# Design review: an antibody Fv against the Dinoroseobacter aggregation factor core

The target is the aggregation factor core from Dinoroseobacter: MAIAFEESAPKDRFMIVYTGSCPLGPTEVVVDLDGSDGALVFDVAEGGPGVDVFQPVDVILGAEDIAAISEVKDGDRSVTIRFDRMMPMQHAAFTIDVDDTTGARPTVIAGAEINGAKARVLQAGGGVLEGTFGTDARARVAIPGCLS

Starting Fv (heavy chain H: and light chain L:, each numbered sequentially; target residues take no prefix): VH: QVQLQQSDAELVKPGASVKISCKASGYTFTDYIMHWAKQKPEQGLEWIGYIRPEKGTTKYNEKFKGKATLTADKSSSTAYMQLNSLTSEDSAVYFCKRQDKSHWGQGTTLTVSS VL: DIQMTQSPASLSVSVGETVTITCRASENAFDLVAWYQQKQGKSPQLLVYAAVELADGVPSRFSGSGSGTQYSLKINSLQSEDFGSYYCQHEYDYTLTFGGGTRLEIK

A model of the two together, with the target as the first chain:
């Protein structure tokens, strides 16, 4: 599983790609900003309180493949994307604003402040698999090979 | 193993239509998107579109809207591409490709000749 | 739609040389770039996927690299069986975009 972050306007982007060779059953992908160099949080204030849960997070790619997305409140540090299954090379993307809480930061420097954040993959009947975002704004989570 | 078997080469006249088949075996046909691509002699590959066989959902390259129609028959695990109003510009090898890392059909050569 | 500009269009090289083929995406491709080899009259065969991952059974002399808008396929110590055509492919929302191709010929 590869997860990528990109700073963008008006909102930042996350891309999820399943790079394995075998279909997966029910799978959750968690982006956890806790431990990031920028002490990053999700900023969804423009979605506003009292609006639909989907307002804070916009799916820009793979909506047909996403079963659910966790509700994200302003200042939260995690979001969970749930898939009923994942097929080889399946990918999804969503936008959400990410705010650096350590001070003013130029928006043109791609992704370096996500360094230290975690990506987690949870499967039915399996444990938690984890990867760490690096300075390249990428996290890779090793998924065990085919089990058939 | 996974196999995509395409129909035989076609020789057709301008203005005709043709329907190329791609029979899938060795996997659950309805689980995977099926792509189609065109390759003219001495030229690169060009994406035509895809079909999701489960519900028949399609997406097309704008260049091929109105030219190509993608369908799937779940009972025979076969994807189809129909090409209409054929001209010499449609002479090419056409491939089906499963949405995954490495499974392509063998190609179907279409020759449109007066 | 992303456009993929592949270069060079052709190369004439000798066995044992190192070759680099490049693709430039018109916008961020998010590492959703694959590389294919195609022999005359055959279907494309996958070499690299997700920009850097070597497909099963592909010799280790092949490698992919790049990120953002710049991606490369490198062939170290070219072998006689490596001559043919090479294509990059970008995939976004299951829309496929191919580079123009590189014909690799023996000198």

All structures here are computed, and binding outcomes are predicted from them rather than measured.

## The light-chain face

The first candidate, L:Tyr94→Arg, is predicted to bind more weakly than the starting Fv. In CDR-L3, the tyrosine hydrogen-bonds to Asp65 and rests against Gln90 and His91, whereas arginine only grazes His91. A positive charge apparently cannot replace the ring's fit, even with an acid nearby.

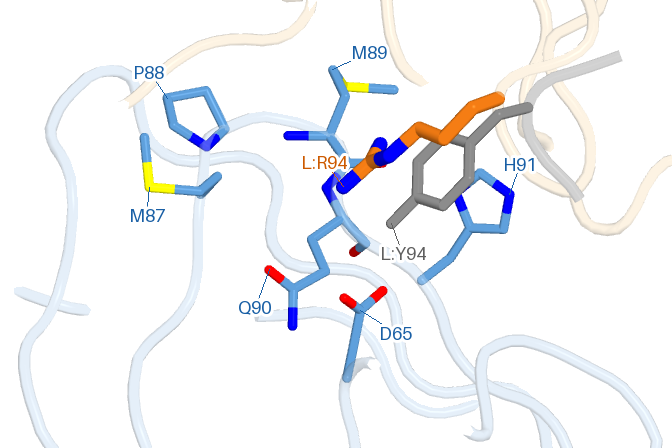
L:Tyr94→Arg near Asp65, Gln90 and His91, with the old side chain gray, the new one orange and target residues blue. Only one of the repeated predictions is pictured each time, with dashes for its possible hydrogen bonds; a bond that most other predictions lack is treated as absent in the text.

H:Tyr50→Phe + L:Asp31→Glu + L:Tyr49→His leaves predicted binding about the same, so the starting Fv remains the current lead. Neither ring at H:50 makes steady target contact. Glutamate preserves the CDR-L1 salt bridge to Arg138, while the framework histidine only brushes Met89 and Thr19, the residue on which L:Tyr49 rests. The set appears tolerated, perhaps because the charge pair survives.

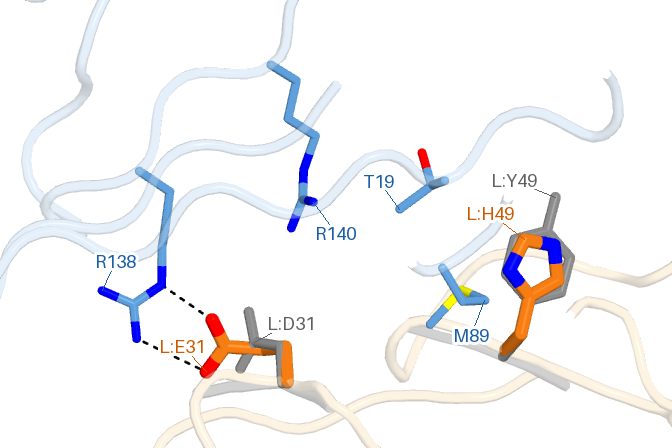
L:Asp31→Glu + L:Tyr49→His with Thr19, Met89, Arg138 and Arg140.

With L:Asn28→Arg in CDR-L1, the Fv is predicted to bind about as tightly as the current lead. A hydrogen bond to Glu6 becomes a salt bridge with added packing, but H:Arg52 loses its salt bridge to Glu64. Gain and loss may cancel, and the substitution is not kept.

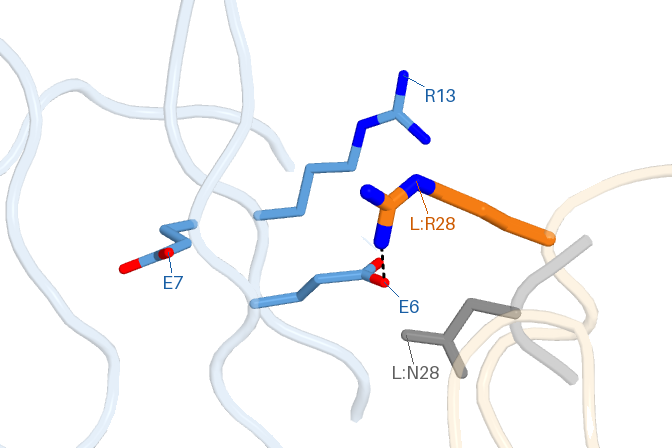
L:Asn28→Arg beside Glu6, Glu7 and Arg13.

L:Tyr94→Asp is predicted to bind more weakly and is dropped. The short acid retains only a glancing contact with His91, giving up the ring's packing and the bond to Asp65. Since either charge does poorly here, the loss of tyrosine is the likely common cause.

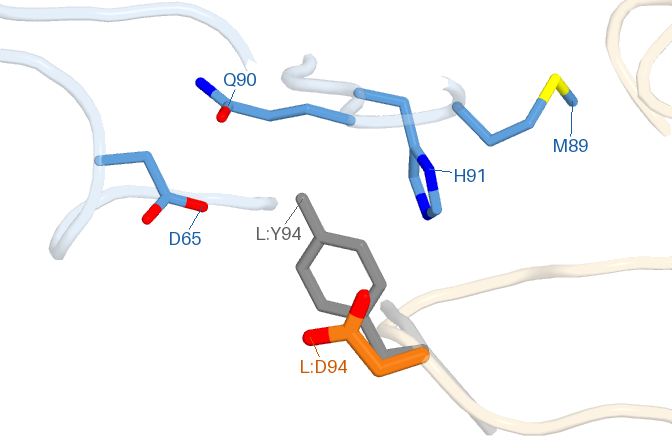
L:Tyr94→Asp with Asp65, Gln90 and His91.

## CDR-H3 and CDR-L3 along Pro88 to His91

H:Lys101→Leu, in CDR-H3, is predicted to bind more tightly and becomes the current lead. Lysine hydrogen-bonds to Ser21 and the Thr19 backbone while lying against Met89; leucine keeps only the Met89 contact. Elsewhere, H:Gln99 gains a hydrogen bond to the Pro88 backbone, H:Asp100 settles against Pro88, and L:Tyr49 bonds to the Thr19 backbone. Leucine plausibly suits the nonpolar methionine and avoids the cost of partly burying a charge.

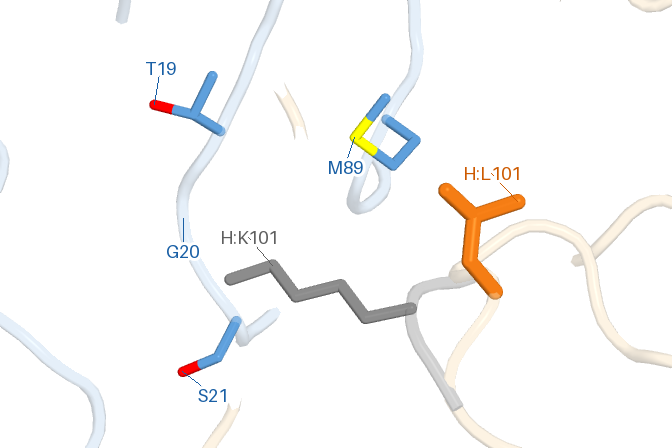
H:Lys101→Leu near Thr19, Ser21 and Met89.

On this new background, L:Tyr94→Asp is predicted to bind much more weakly than the current lead. The tyrosine's packing and its hydrogen bonds to Asp65 and the His91 backbone disappear, and the aspartate sits near Glu64, where repulsion is likely. The heavy chain also loses contacts with Met87 and Pro88, so the disturbance spreads beyond CDR-L3.

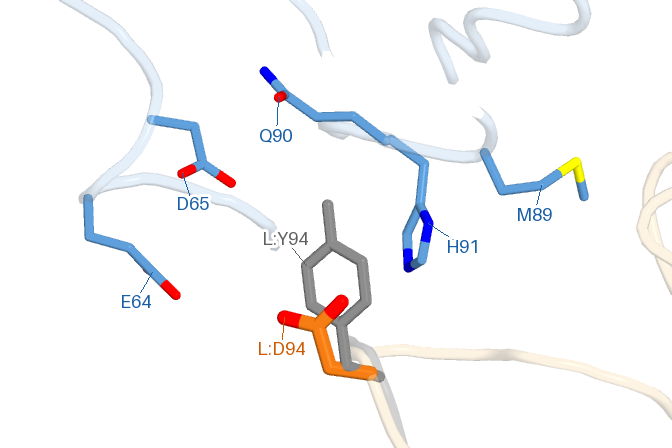
L:Tyr94→Asp with Glu64, Asp65, Gln90 and His91.

The candidate L:Glu91→Val + L:Asp93→Asn + L:Thr95→Pro is predicted to bind more tightly, and all three substitutions carry forward. Where glutamate leans on His91, valine meets Met89 and bonds to His91 through its own backbone. L:93 exchanges its Leu61 and His91 contacts for packing against Met15, and H:Thr57 gains a hydrogen bond to Glu64. L:95 has no steady contact before or after, though proline may stiffen the loop. Removing acids from a methionine-rich surface could help, but no single substitution can be credited.

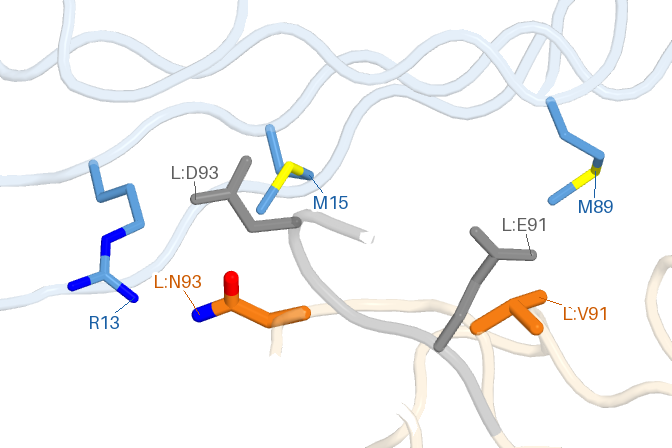
L:Glu91→Val + L:Asp93→Asn near Arg13, Met15 and Met89, with the old binder superposed on the new pose.

## CDR-L2 and the loops facing Glu64 and Met89

L:Val52→Thr makes no appreciable difference to predicted binding and is not retained. Neither side chain at this CDR-L2 position engages the target steadily, so the added hydroxyl seems to have nothing to work with.

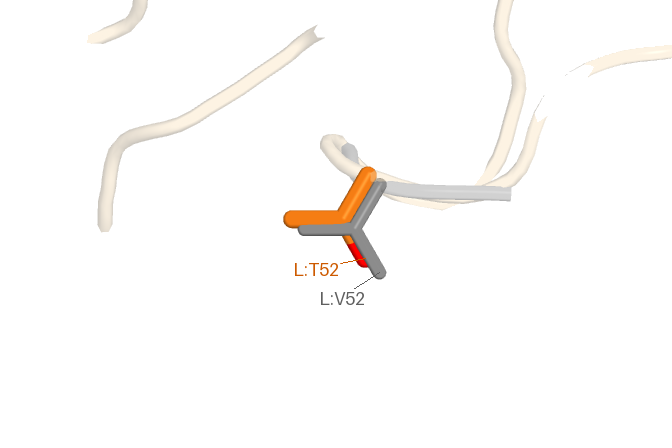
L:Val52→Thr, with no target residue close enough to draw.

For H:Thr57→Asn + H:Asp100→Leu + L:Tyr94→Val, the prediction is much weaker binding. Asparagine loses the threonine's hydrogen bond to Glu64, and valine loses the tyrosine's contact, now with Leu61. Leucine lies more closely against Pro88 and Met89 than aspartate does, but the Fv shifts and H:Leu101 leaves Met89. The loss at L:94 echoes earlier candidates, although the effects cannot be separated.

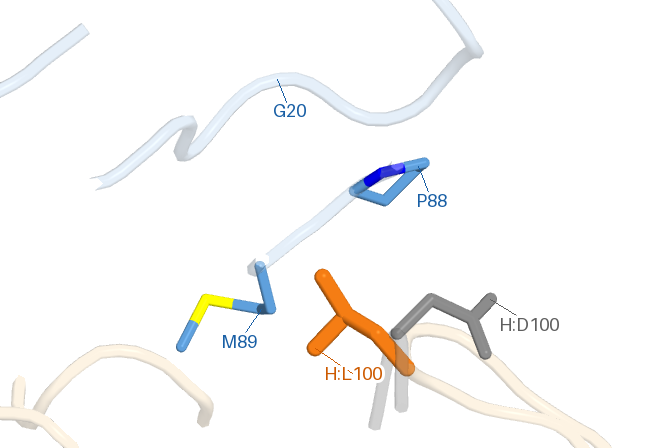
H:Asp100→Leu beside Gly20, Pro88 and Met89.

H:Leu101→Lys + L:Val52→Thr + L:Tyr94→Phe is also predicted to bind far more weakly. Lysine regains its bond to the Thr19 backbone and still meets Met89, threonine skims Arg138, and phenylalanine has no steady contact in the shifted complex. Because the L:52 substitution is neutral alone, suspicion falls on the restored lysine, the missing tyrosine hydroxyl, or both.

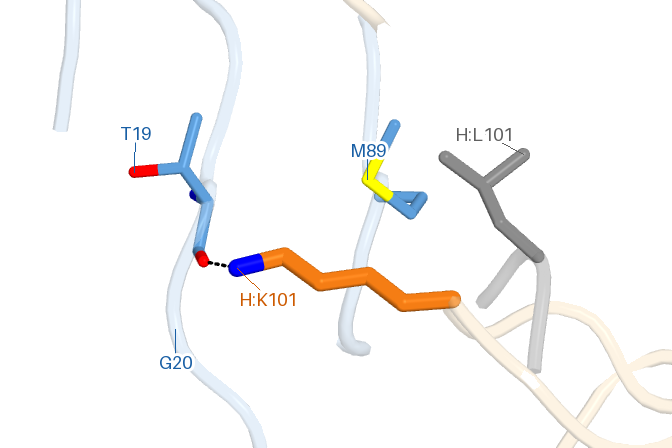
H:Leu101→Lys with Thr19, Gly20 and Met89.

## The CDR-L1 and CDR-H2 flanks

L:Asp31→Tyr is predicted to bind much more weakly than the current lead. Aspartate forms salt bridges with Arg138 and Arg140, while tyrosine offers only packing against Met15 and Arg138. The Fv moves, and new heavy-chain contacts with Arg85, Met87 and Pro88 do not make up the difference. Given the earlier tolerance of glutamate, negative charge appears to be what matters here.

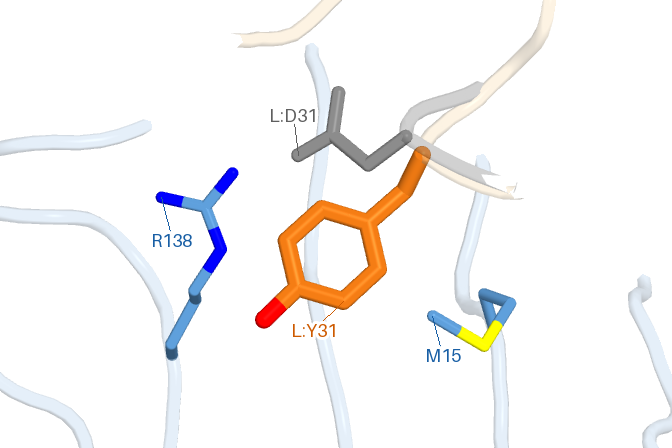
L:Asp31→Tyr near Met15 and Arg138, with the old binder superposed on the new pose.

Combining H:Thr30→Ser + H:Thr57→Asp + L:Asn93→Lys gives an Fv predicted to bind far more weakly. In the current lead, H:Thr30 lightly touches Arg85, H:Thr57 hydrogen-bonds to Glu64, and L:Asn93 lies against Met15. The candidate cannot be placed reliably on the target, so no new contacts explain the result. Repulsion between H:Asp57 and Glu64 is only a possibility.

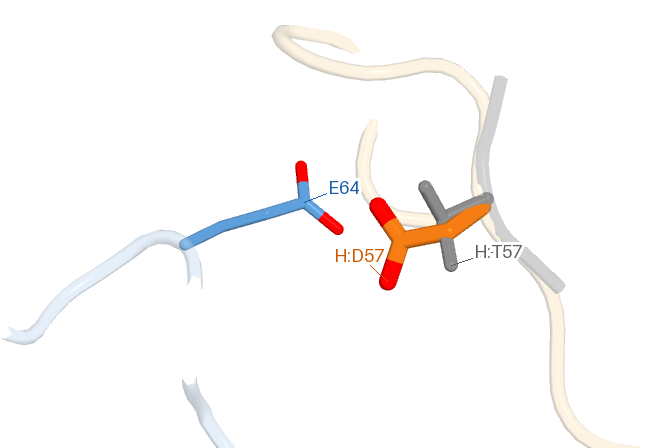
H:Thr57→Asp beside Glu64, with the candidate superposed on the earlier design's pose.

With L:Leu32→Gly, predicted binding is much weaker, and the current lead again stands. Leucine covers the nonpolar Ala2 and Val17, whereas glycine scarcely reaches Met15 and the Fv changes position. Removing the side chain probably leaves a hydrophobic gap and may also loosen CDR-L1.

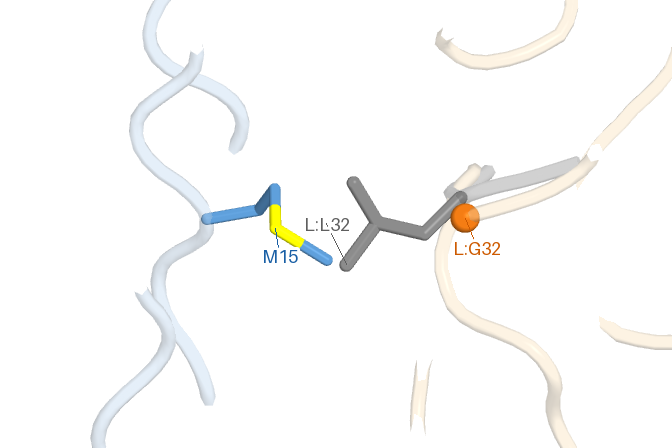
L:Leu32→Gly near Met15, with the old binder superposed on the new pose.

## The heavy chain around Met87 and Pro88

H:Gln99→Ser, in CDR-H3, is predicted to bind more tightly and takes over as the current lead. Glutamine's packing against Met89 gives way to a hydrogen bond from serine to the Pro88 backbone. CDR-H1 also gains contacts: the H:Thr30 backbone bonds to Arg85, H:Asp31 meets Pro23, and H:Tyr32 bonds to the Ser21 backbone while leaving Met87. The smaller side chain may let the heavy chain seat more closely.

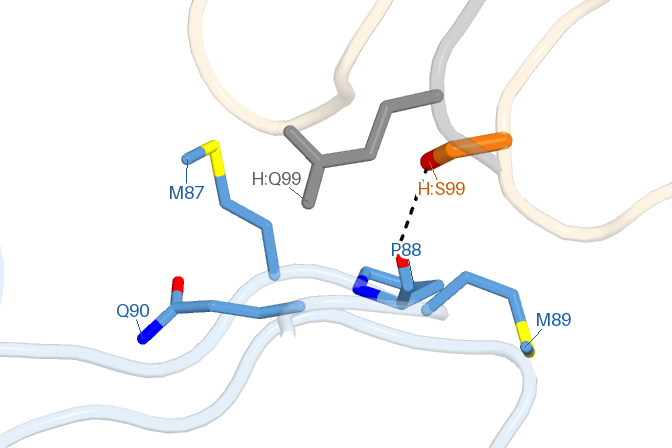
H:Gln99→Ser with Met87, Pro88, Met89 and Gln90.

H:Arg52→Ala is predicted to bind about as tightly as the current lead and is not adopted. The CDR-H2 arginine forms salt bridges with Glu64 and Asp65 and rests on Met87, which alanine hardly reaches. H:Lys55 gains a hydrogen bond to the Glu64 backbone, but the contacts do not fully explain why the loss costs so little.

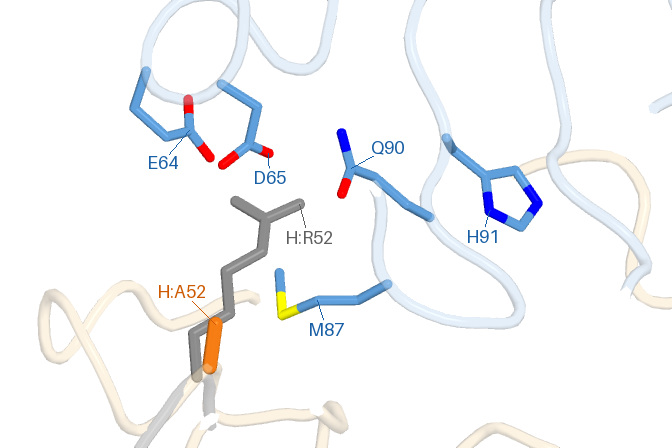
H:Arg52→Ala near Glu64, Asp65 and Met87.

## The whole interface

The best design overall carries H:Gln99→Ser + H:Lys101→Leu + L:Glu91→Val + L:Asp93→Asn + L:Thr95→Pro. It is predicted to bind much more tightly than the starting Fv, and its interface is modelled with confidence.

Its sequence: VH: QVQLQQSDAELVKPGASVKISCKASGYTFTDYIMHWAKQKPEQGLEWIGYIRPEKGTTKYNEKFKGKATLTADKSSSTAYMQLNSLTSEDSAVYFCKRSDLSHWGQGTTLTVSS VL: DIQMTQSPASLSVSVGETVTITCRASENAFDLVAWYQQKQGKSPQLLVYAAVELADGVPSRFSGSGSGTQYSLKINSLQSEDFGSYYCQHVYNYPLTFGGGTRLEIK

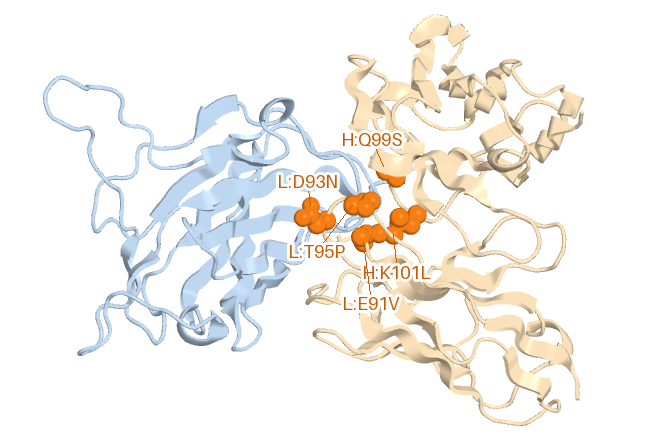
The final complex, with the target pale blue, the binder pale orange and side chains that differ from the start as orange spheres.

The predictions favor a binder that meets the target's Pro88 to His91 stretch with nonpolar packing and hydrogen bonds involving the backbone. That means leucine at H:101 against Met89, a small hydrogen-bond donor at H:99 for Pro88, and L:Val91, L:Asn93 and L:Pro95 taken as a set. They also favor tyrosine at L:94 beside Leu61 and His91, a sizeable hydrophobic side chain at L:32 over Ala2 and Val17, and an acid at L:31 facing Arg138.

They disfavor either charge at L:94, lysine at H:101, glycine at L:32 and an aromatic ring in place of the L:31 acid. Salt bridges need judging individually: the pairing at L:31 appears important, whereas adding one at L:28 or removing those at H:52 leaves predicted binding essentially unchanged.